Target, a DUF739 family protein (possibly one domain of it): MVQDMEFNYAQLRGFIIEHFGNIRNFSKFLGIGTTAVYERLGNKVPFTQREIDKVANQAIDRPLTADEVSALFFTHKVRKTV

Starting binder, a nanobody: QVQLVESGGGLVQAGGSLRLSCAASGSGFRILEMGWYRQAPGKQRELVAVIFKDGYTLYADSVEGRSTISSDNAKNTVYLQLSSLKPEDTAVYYCNAEVQWLDDPDDEGDYWGQGTQVTVSS

Computed backbone of the complex, before any changes:
């Protein structure tokens, strides 16, 4: 169930605070509950393509670049084997 | 209702340290995130630090490396440790909490403390 590869959402969390102020406003923007946002940020459920597209095109007054989208949603965690 | 009670502000010498505390009083809610903001006279309020429900922390660039936010979820309390204080850290520091009411999860609220003054002298 849990995948080997997980995403680092540090940059997305900063983006949320900067442009939305809090998780509640971001959840309303995406049309999902705050619990659902935290499930995505914690790698329990992936962001959907529709959700990523909405952020990329509607979060600010311009489309995000491919590099910005990659930084927000596709930065990989460094996996450490113990 | 939720009330945020800040403490720990005061006058401190440059290079010194302070620990700010903010306790959320009341019952029937859960904290979604808590944070510290500050406002110097004539300036806009700015983020200092935020801690999310899952324990993740963010810091403003101006305090990164000199501050630590932490929480005691059993007490609904957030702490901000400030060190290596500079005169430009002089401001009123405000606690902020986003809460969700247990009886009505659609009833979410954003709450602010009255602020605590931090003054850093040279």

The site is a mostly helical surface on the target, where hydrophobic Ile17, Ile23 and Tyr38 lie alongside positively charged Arg13 and Arg24. The nanobody meets it with all three CDR loops and framework residue Leu47. Numbering runs sequentially along each chain, not by an antibody scheme, and residues belong to the binder unless marked as the target's.

All structures and binding outcomes here are computed, with no experiment behind them. Each candidate is built on, and compared with, the best design so far, called the parent sequence.

## Candidate 1

With p.Leu32Glu, p.Glu33Ala and p.Leu58Val, the nanobody is a weaker predicted binder. No reliable pose emerges. In the parent, the Leu32 backbone hydrogen-bonds to target Tyr38, Glu33 bonds to the backbone of target Ile23, and Leu58 grazes the helix around target Gly14. Alanine cannot make Glu33's side-chain bond, but any of the changes could be responsible.

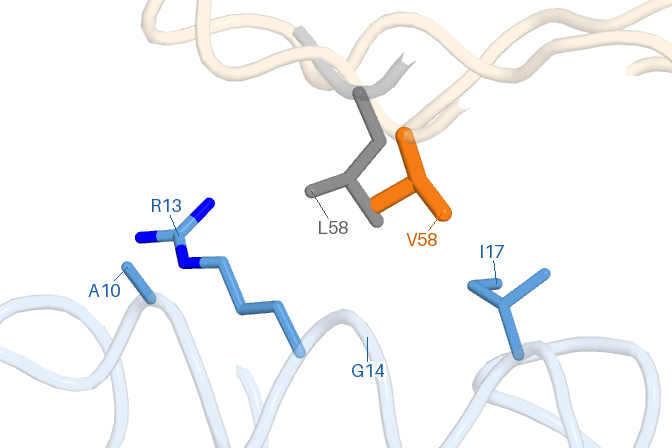
The p.Leu58Val change near target Ala10, Arg13, Gly14 and Ile17, with the old side chain gray, the new one orange and the target's residues blue. Dashes in these pictures mark polar contacts in a single prediction; a bond that most other predictions lack is treated as absent in the text.

## Candidate 2

The modelled interaction of the p.Arg30Tyr variant gains a great deal of strength. In CDR1, Arg30 has no lasting target contact, while Tyr30 brushes target Thr34 and Thr35. The Pro105 backbone also gains a hydrogen bond to target Arg24. These modest additions hardly explain so large a gain, though shedding a positive charge may suit an arginine-bearing site. This becomes the parent sequence.

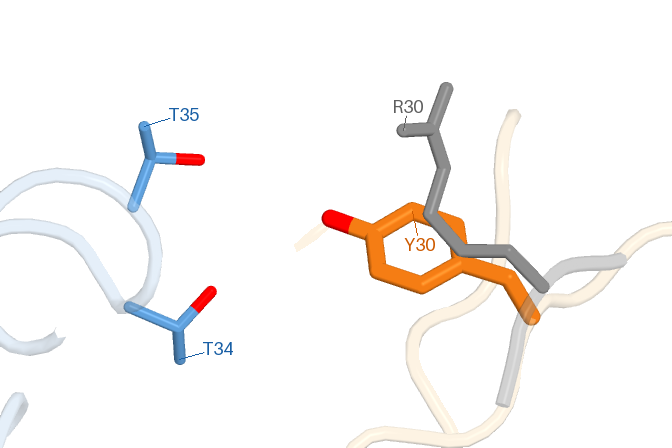
The p.Arg30Tyr change beside target Thr34 and Thr35.

## Candidate 3

After p.Asp54Tyr, p.Leu58Phe and p.Asp106Glu, predicted affinity drops sharply. The complex cannot be modelled reliably. Tyrosine cannot replace Asp54's salt bridge to target Arg13, and phenylalanine may be too bulky where Leu58 rests on target Gly14. Asp106 only skims target Arg24 and Lys28.

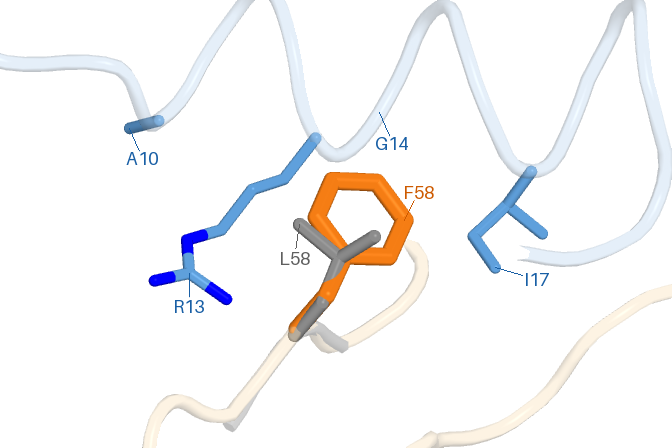
The p.Leu58Phe change overlaid on the parent's pose, near target Ala10, Arg13, Gly14 and Ile17.

## Candidate 4

The pair p.Glu33Gln and p.Tyr56Leu is strongly unfavorable for predicted binding. No dependable pose results. In CDR2, Tyr56 lies against target Ala10 and Arg13, and a smaller leucine may cover them less well, but this candidate alone cannot separate the two changes.

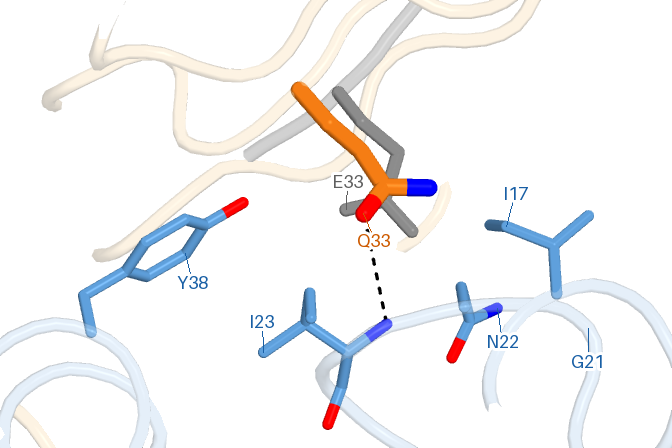
The p.Glu33Gln change among target Gly21, Asn22 and Ile23.

## Candidate 5

On its own, p.Glu33Gln gives an about equally effective binder in the model. Gln33 keeps the bond to the backbone of target Ile23 and adds one to that of target Gly21, since an amide can donate as well as accept hydrogen bonds. The previous loss therefore seems to involve Leu56. The parent sequence stays.

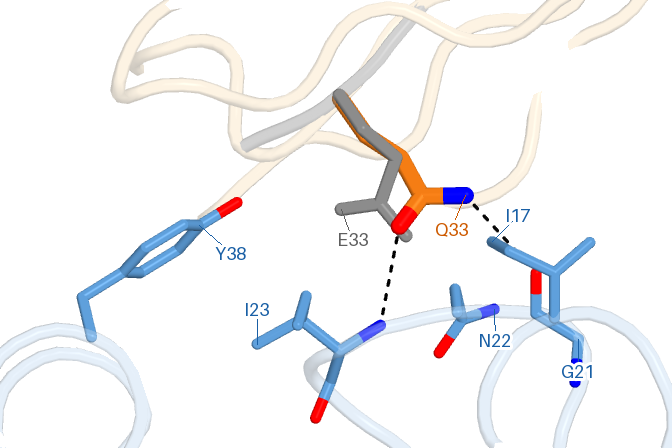
The p.Glu33Gln change with target Gly21, Asn22 and Ile23.

## Candidate 6

The p.Glu108Gln variant's computed interaction loses much of its strength. Glu108, in CDR3, contacts target Arg24 and Thr34 in the starting design but has no stable partner in this parent, and Gln108 only grazes target Arg24. The contacts leave the loss unexplained.

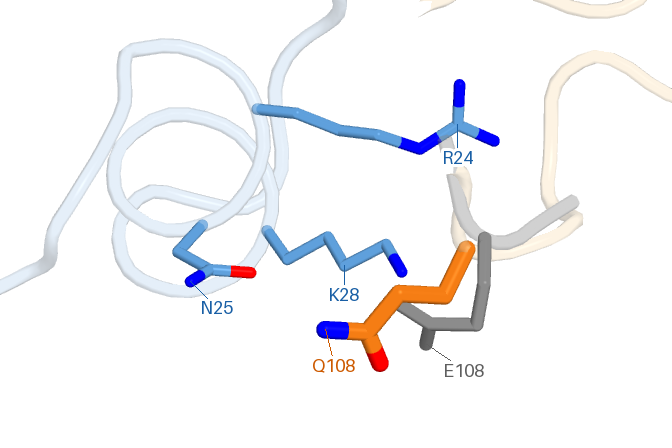
The p.Glu108Gln change near target Arg24, Asn25 and Lys28.

## Candidate 7

With p.Phe52Tyr, p.Pro105Met and p.Asp107Gly, expected affinity falls steeply. The binder finds no convincing placement. Phe52, in CDR2, nestles among target Arg13, Ile17, Ile23 and Tyr38, where an added hydroxyl may be hard to bury. Losing a proline and adding a glycine could also loosen CDR3 beside target Arg24.

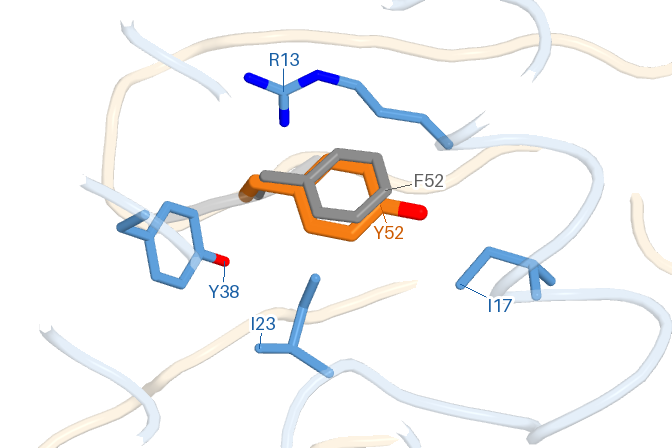
The p.Phe52Tyr change overlaid on the parent's pose, among target Arg13, Ile17, Ile23 and Tyr38.

## Candidate 8

Combining p.Phe52Leu, p.Glu98Pro and p.Val99Phe is highly unfavorable for modelled binding. The pose is uncertain. Leucine would fill less of Phe52's hydrophobic seat, while proline removes Glu98's salt bridge to target Arg24 and may distort the neighboring Val99 backbone, which bonds to the same arginine.

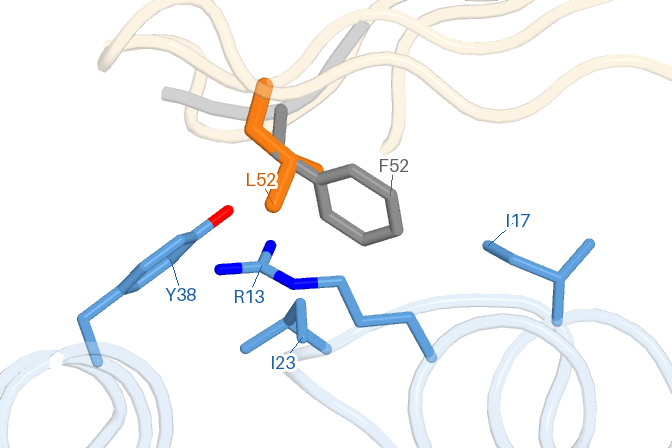
The p.Phe52Leu change overlaid on the parent's pose, among target Arg13, Ile17, Ile23 and Tyr38.

## Candidate 9

Together, p.Glu33Gln, p.Tyr56Leu and p.Glu98Ala make a stronger predicted binder. Gln33 bonds to the backbone of target Gly21 and Ile23, and Leu56 keeps contact with target Arg13. Ala98 gives up a salt bridge to target Arg24 and a hydrogen bond to target Asn22, and simply rests against the latter.

Only Ala98 distinguishes this from candidate 4, so it makes the difference in this background. Perhaps burying glutamate there costs more than its bonds repay. All three changes enter the parent sequence.

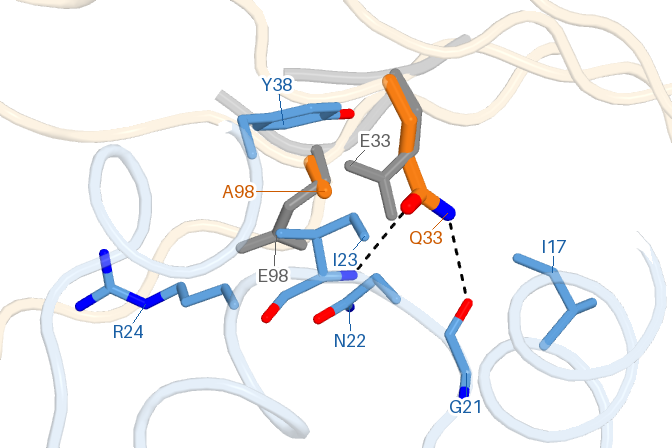
The p.Glu33Gln and p.Glu98Ala changes around target Gly21, Asn22, Ile23 and Arg24.

## Candidate 10

With p.Pro105Arg and p.Asp106Asn, the modelled interaction gains strength. Both old residues bond to target Arg24 through their backbones, whereas Arg105 makes no lasting contact and Asn106 only brushes that arginine. The contacts do not account for the gain, and neither change can be credited alone. Both carry forward.

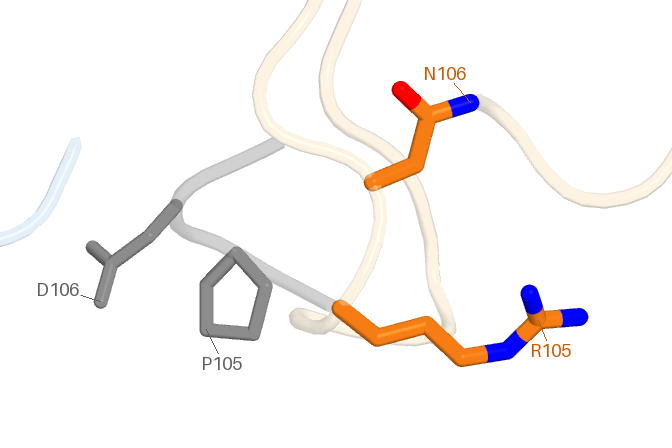
The p.Pro105Arg and p.Asp106Asn changes, with the old binder overlaid on the new pose and no target residue close enough to draw.

## Candidate 11

After p.Gln33Glu, p.Phe52Leu and p.Leu56Tyr, predicted affinity decreases greatly. No trustworthy pose is found. Two changes restore starting residues, while the third again takes the aromatic ring away from target Ile17, Ile23 and Tyr38. That makes Leu52 a suspect, though not a proven cause.

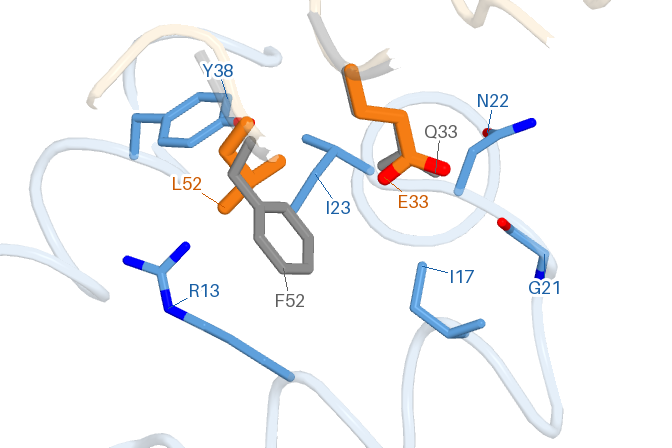
The p.Gln33Glu and p.Phe52Leu changes overlaid on the parent's pose, near target Ile17, Asn22, Ile23 and Tyr38.

## Candidate 12

Alone, p.Gln33Glu is unfavorable for computed binding. Glutamate keeps the bond to the backbone of target Ile23 but loses the one to target Gly21, probably because it has no hydrogen to donate. The two residues were about level in candidate 5, so the preference seems to depend on the surrounding sequence.

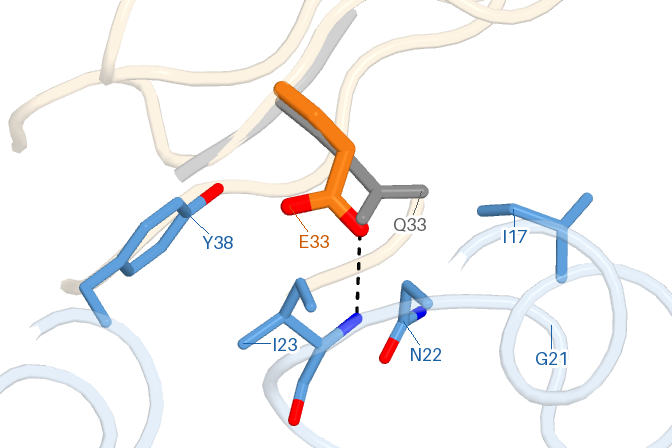
The p.Gln33Glu change beside target Gly21, Asn22 and Ile23.

## Candidate 13

The variant with p.Leu32Phe, p.Gln33Asp and p.Val50Ile is a much weaker predicted binder. Its placement is unresolved. Aspartate may be too short to reach the target backbone, while larger side chains could crowd target Arg24 and Thr34, where Leu32 sits, or target Ile17, where Val50 sits.

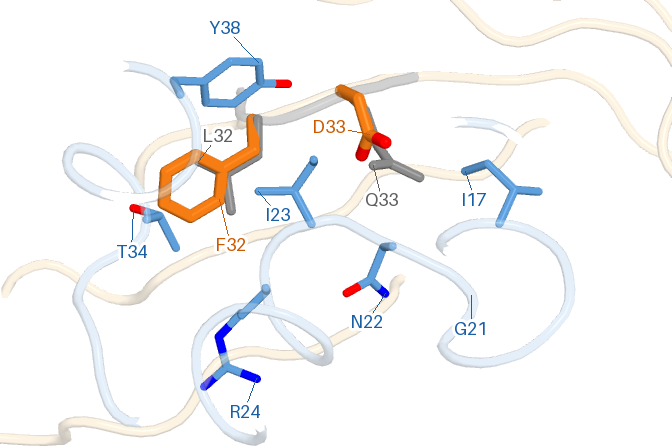
The p.Leu32Phe and p.Gln33Asp changes overlaid on the parent's pose, near target Gly21, Ile23, Arg24 and Thr34.

## Candidate 14

With p.Gln33Glu and p.Leu56Phe, the modelled interaction loses strength. The bond to target Gly21 disappears again. Phe56 reaches target Ala10 as well as Arg13, but the wider contact evidently does not make up for Glu33.

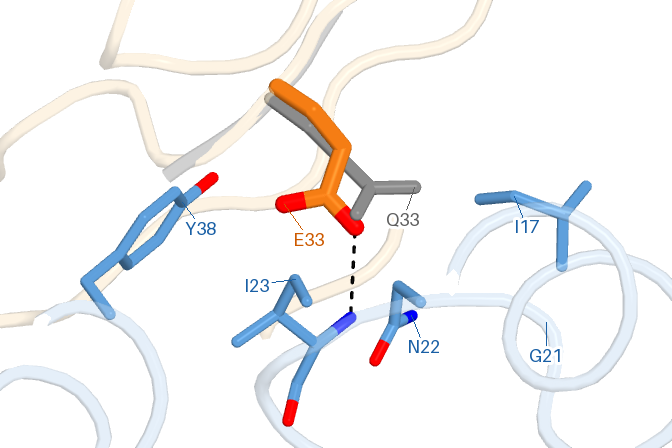
The p.Gln33Glu change near target Gly21, Asn22 and Ile23.

## Candidate 15

For p.Phe52His with p.Leu58Tyr, expected affinity decreases markedly. No credible pose emerges. Both original residues lie against target Ile17, and both replacements are more polar, which probably suits that greasy surface poorly. Tyrosine also adds bulk.

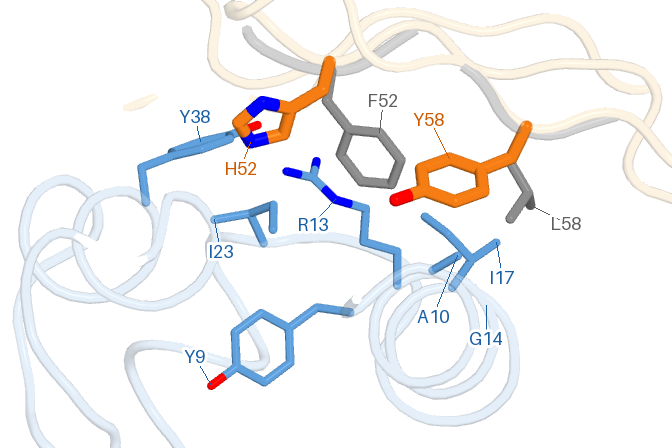
The p.Phe52His and p.Leu58Tyr changes overlaid on the parent's pose, near target Arg13, Ile17, Ile23 and Tyr38.

## Candidate 16

The pair p.Lys53Asp and p.Asp110Asn is very unfavorable for predicted binding. The binder's position becomes uncertain. Lys53 lies along target Tyr38 and bonds to it through its backbone, and a short, acidic aspartate would likely cover that ring poorly. Asp110 only skims target Asn22, but may also matter.

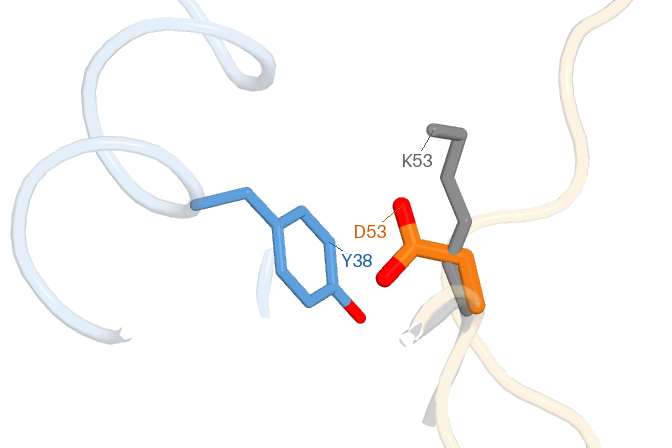
The p.Lys53Asp change overlaid on the parent's pose, beside target Tyr38.

## Candidate 17

The p.Asp110Leu variant is a weaker binder in the model. Either side chain at this CDR3 position only grazes target Asn22, and Asp107 even gains salt bridges to target Arg24 and Lys28. The contacts offer no explanation for the decline.

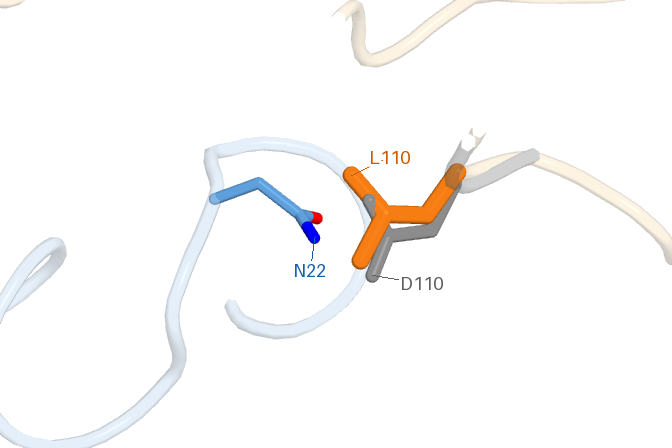
The p.Asp110Leu change beside target Asn22.

## Candidate 18

The computed interaction of p.Leu32Ala loses strength. Alanine keeps the backbone bond to target Tyr38 but loses leucine's contact with target Arg24 and Thr34. Nearby bonds rearrange: Tyr30 replaces Gln100 as the partner of target Thr34, and the Val99 backbone bonds to target Arg24. These apparently do not compensate for the lost bulk.

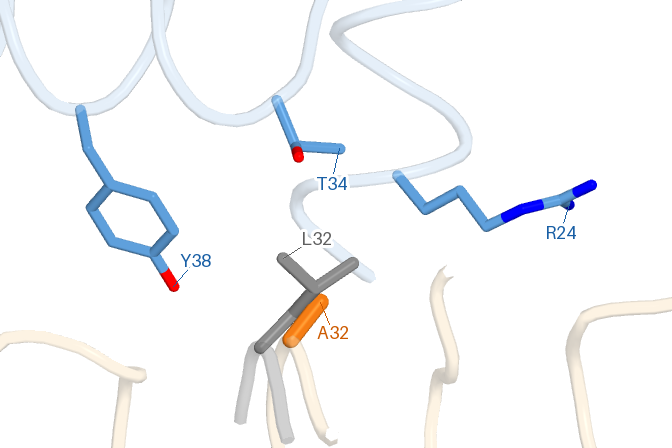
The p.Leu32Ala change among target Arg24, Thr34 and Tyr38.

## What the predictions favor

The best design overall is candidate 10: QVQLVESGGGLVQAGGSLRLSCAASGSGFYILQMGWYRQAPGKQRELVAVIFKDGLTLYADSVEGRSTISSDNAKNTVYLQLSSLKPEDTAVYYCNAAVQWLDDRNDEGDYWGQGTQVTVSS

It carries p.Arg30Tyr, p.Glu33Gln, p.Tyr56Leu, p.Glu98Ala, p.Pro105Arg and p.Asp106Asn. It is predicted to bind far better than the start, and its interface is modelled with confidence.

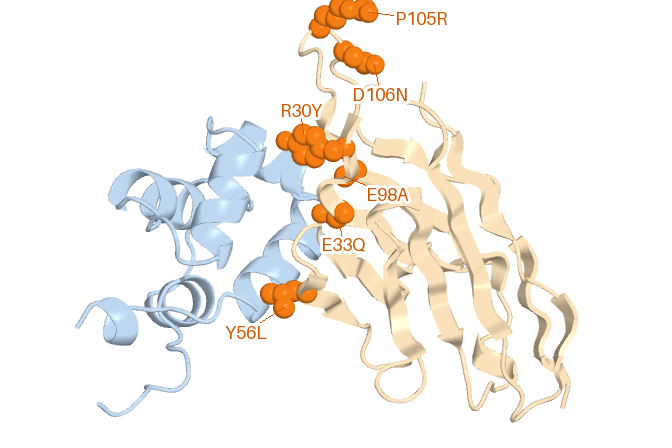
The whole final complex, with the target pale blue, the binder pale orange and the side chains that differ from the start as orange spheres.

The predictions favor a hydrophobic center, with Phe52 among target Arg13, Ile17, Ile23 and Tyr38, and Leu47, Val50 and Leu58 around target Ile17. Beside it, Lys53 lies along target Tyr38, while acidic Asp54 and nonpolar Leu56 meet target Arg13. Every candidate altering positions 50, 52, 53, 54 or 58 fares worse, although always with other changes present.

In CDR1, the models prefer tyrosine to arginine at 30, leucine's bulk at 32, and an amide at 33 that bonds to the target backbone. In CDR3, they favor a small alanine at 98 alongside Gln33 and Leu56, with Gln100 bonding to target Thr34 and the Asp107 backbone to target Arg24. Arg105 and Asn106 help as a pair, for unclear reasons.

The predictions argue against swapping out Phe52, shrinking Leu32, or neutralizing Glu108 or Asp110 just because they look idle. They also warn against chasing salt bridges to target Arg24: one candidate improves while losing such a bridge, and another declines while gaining one.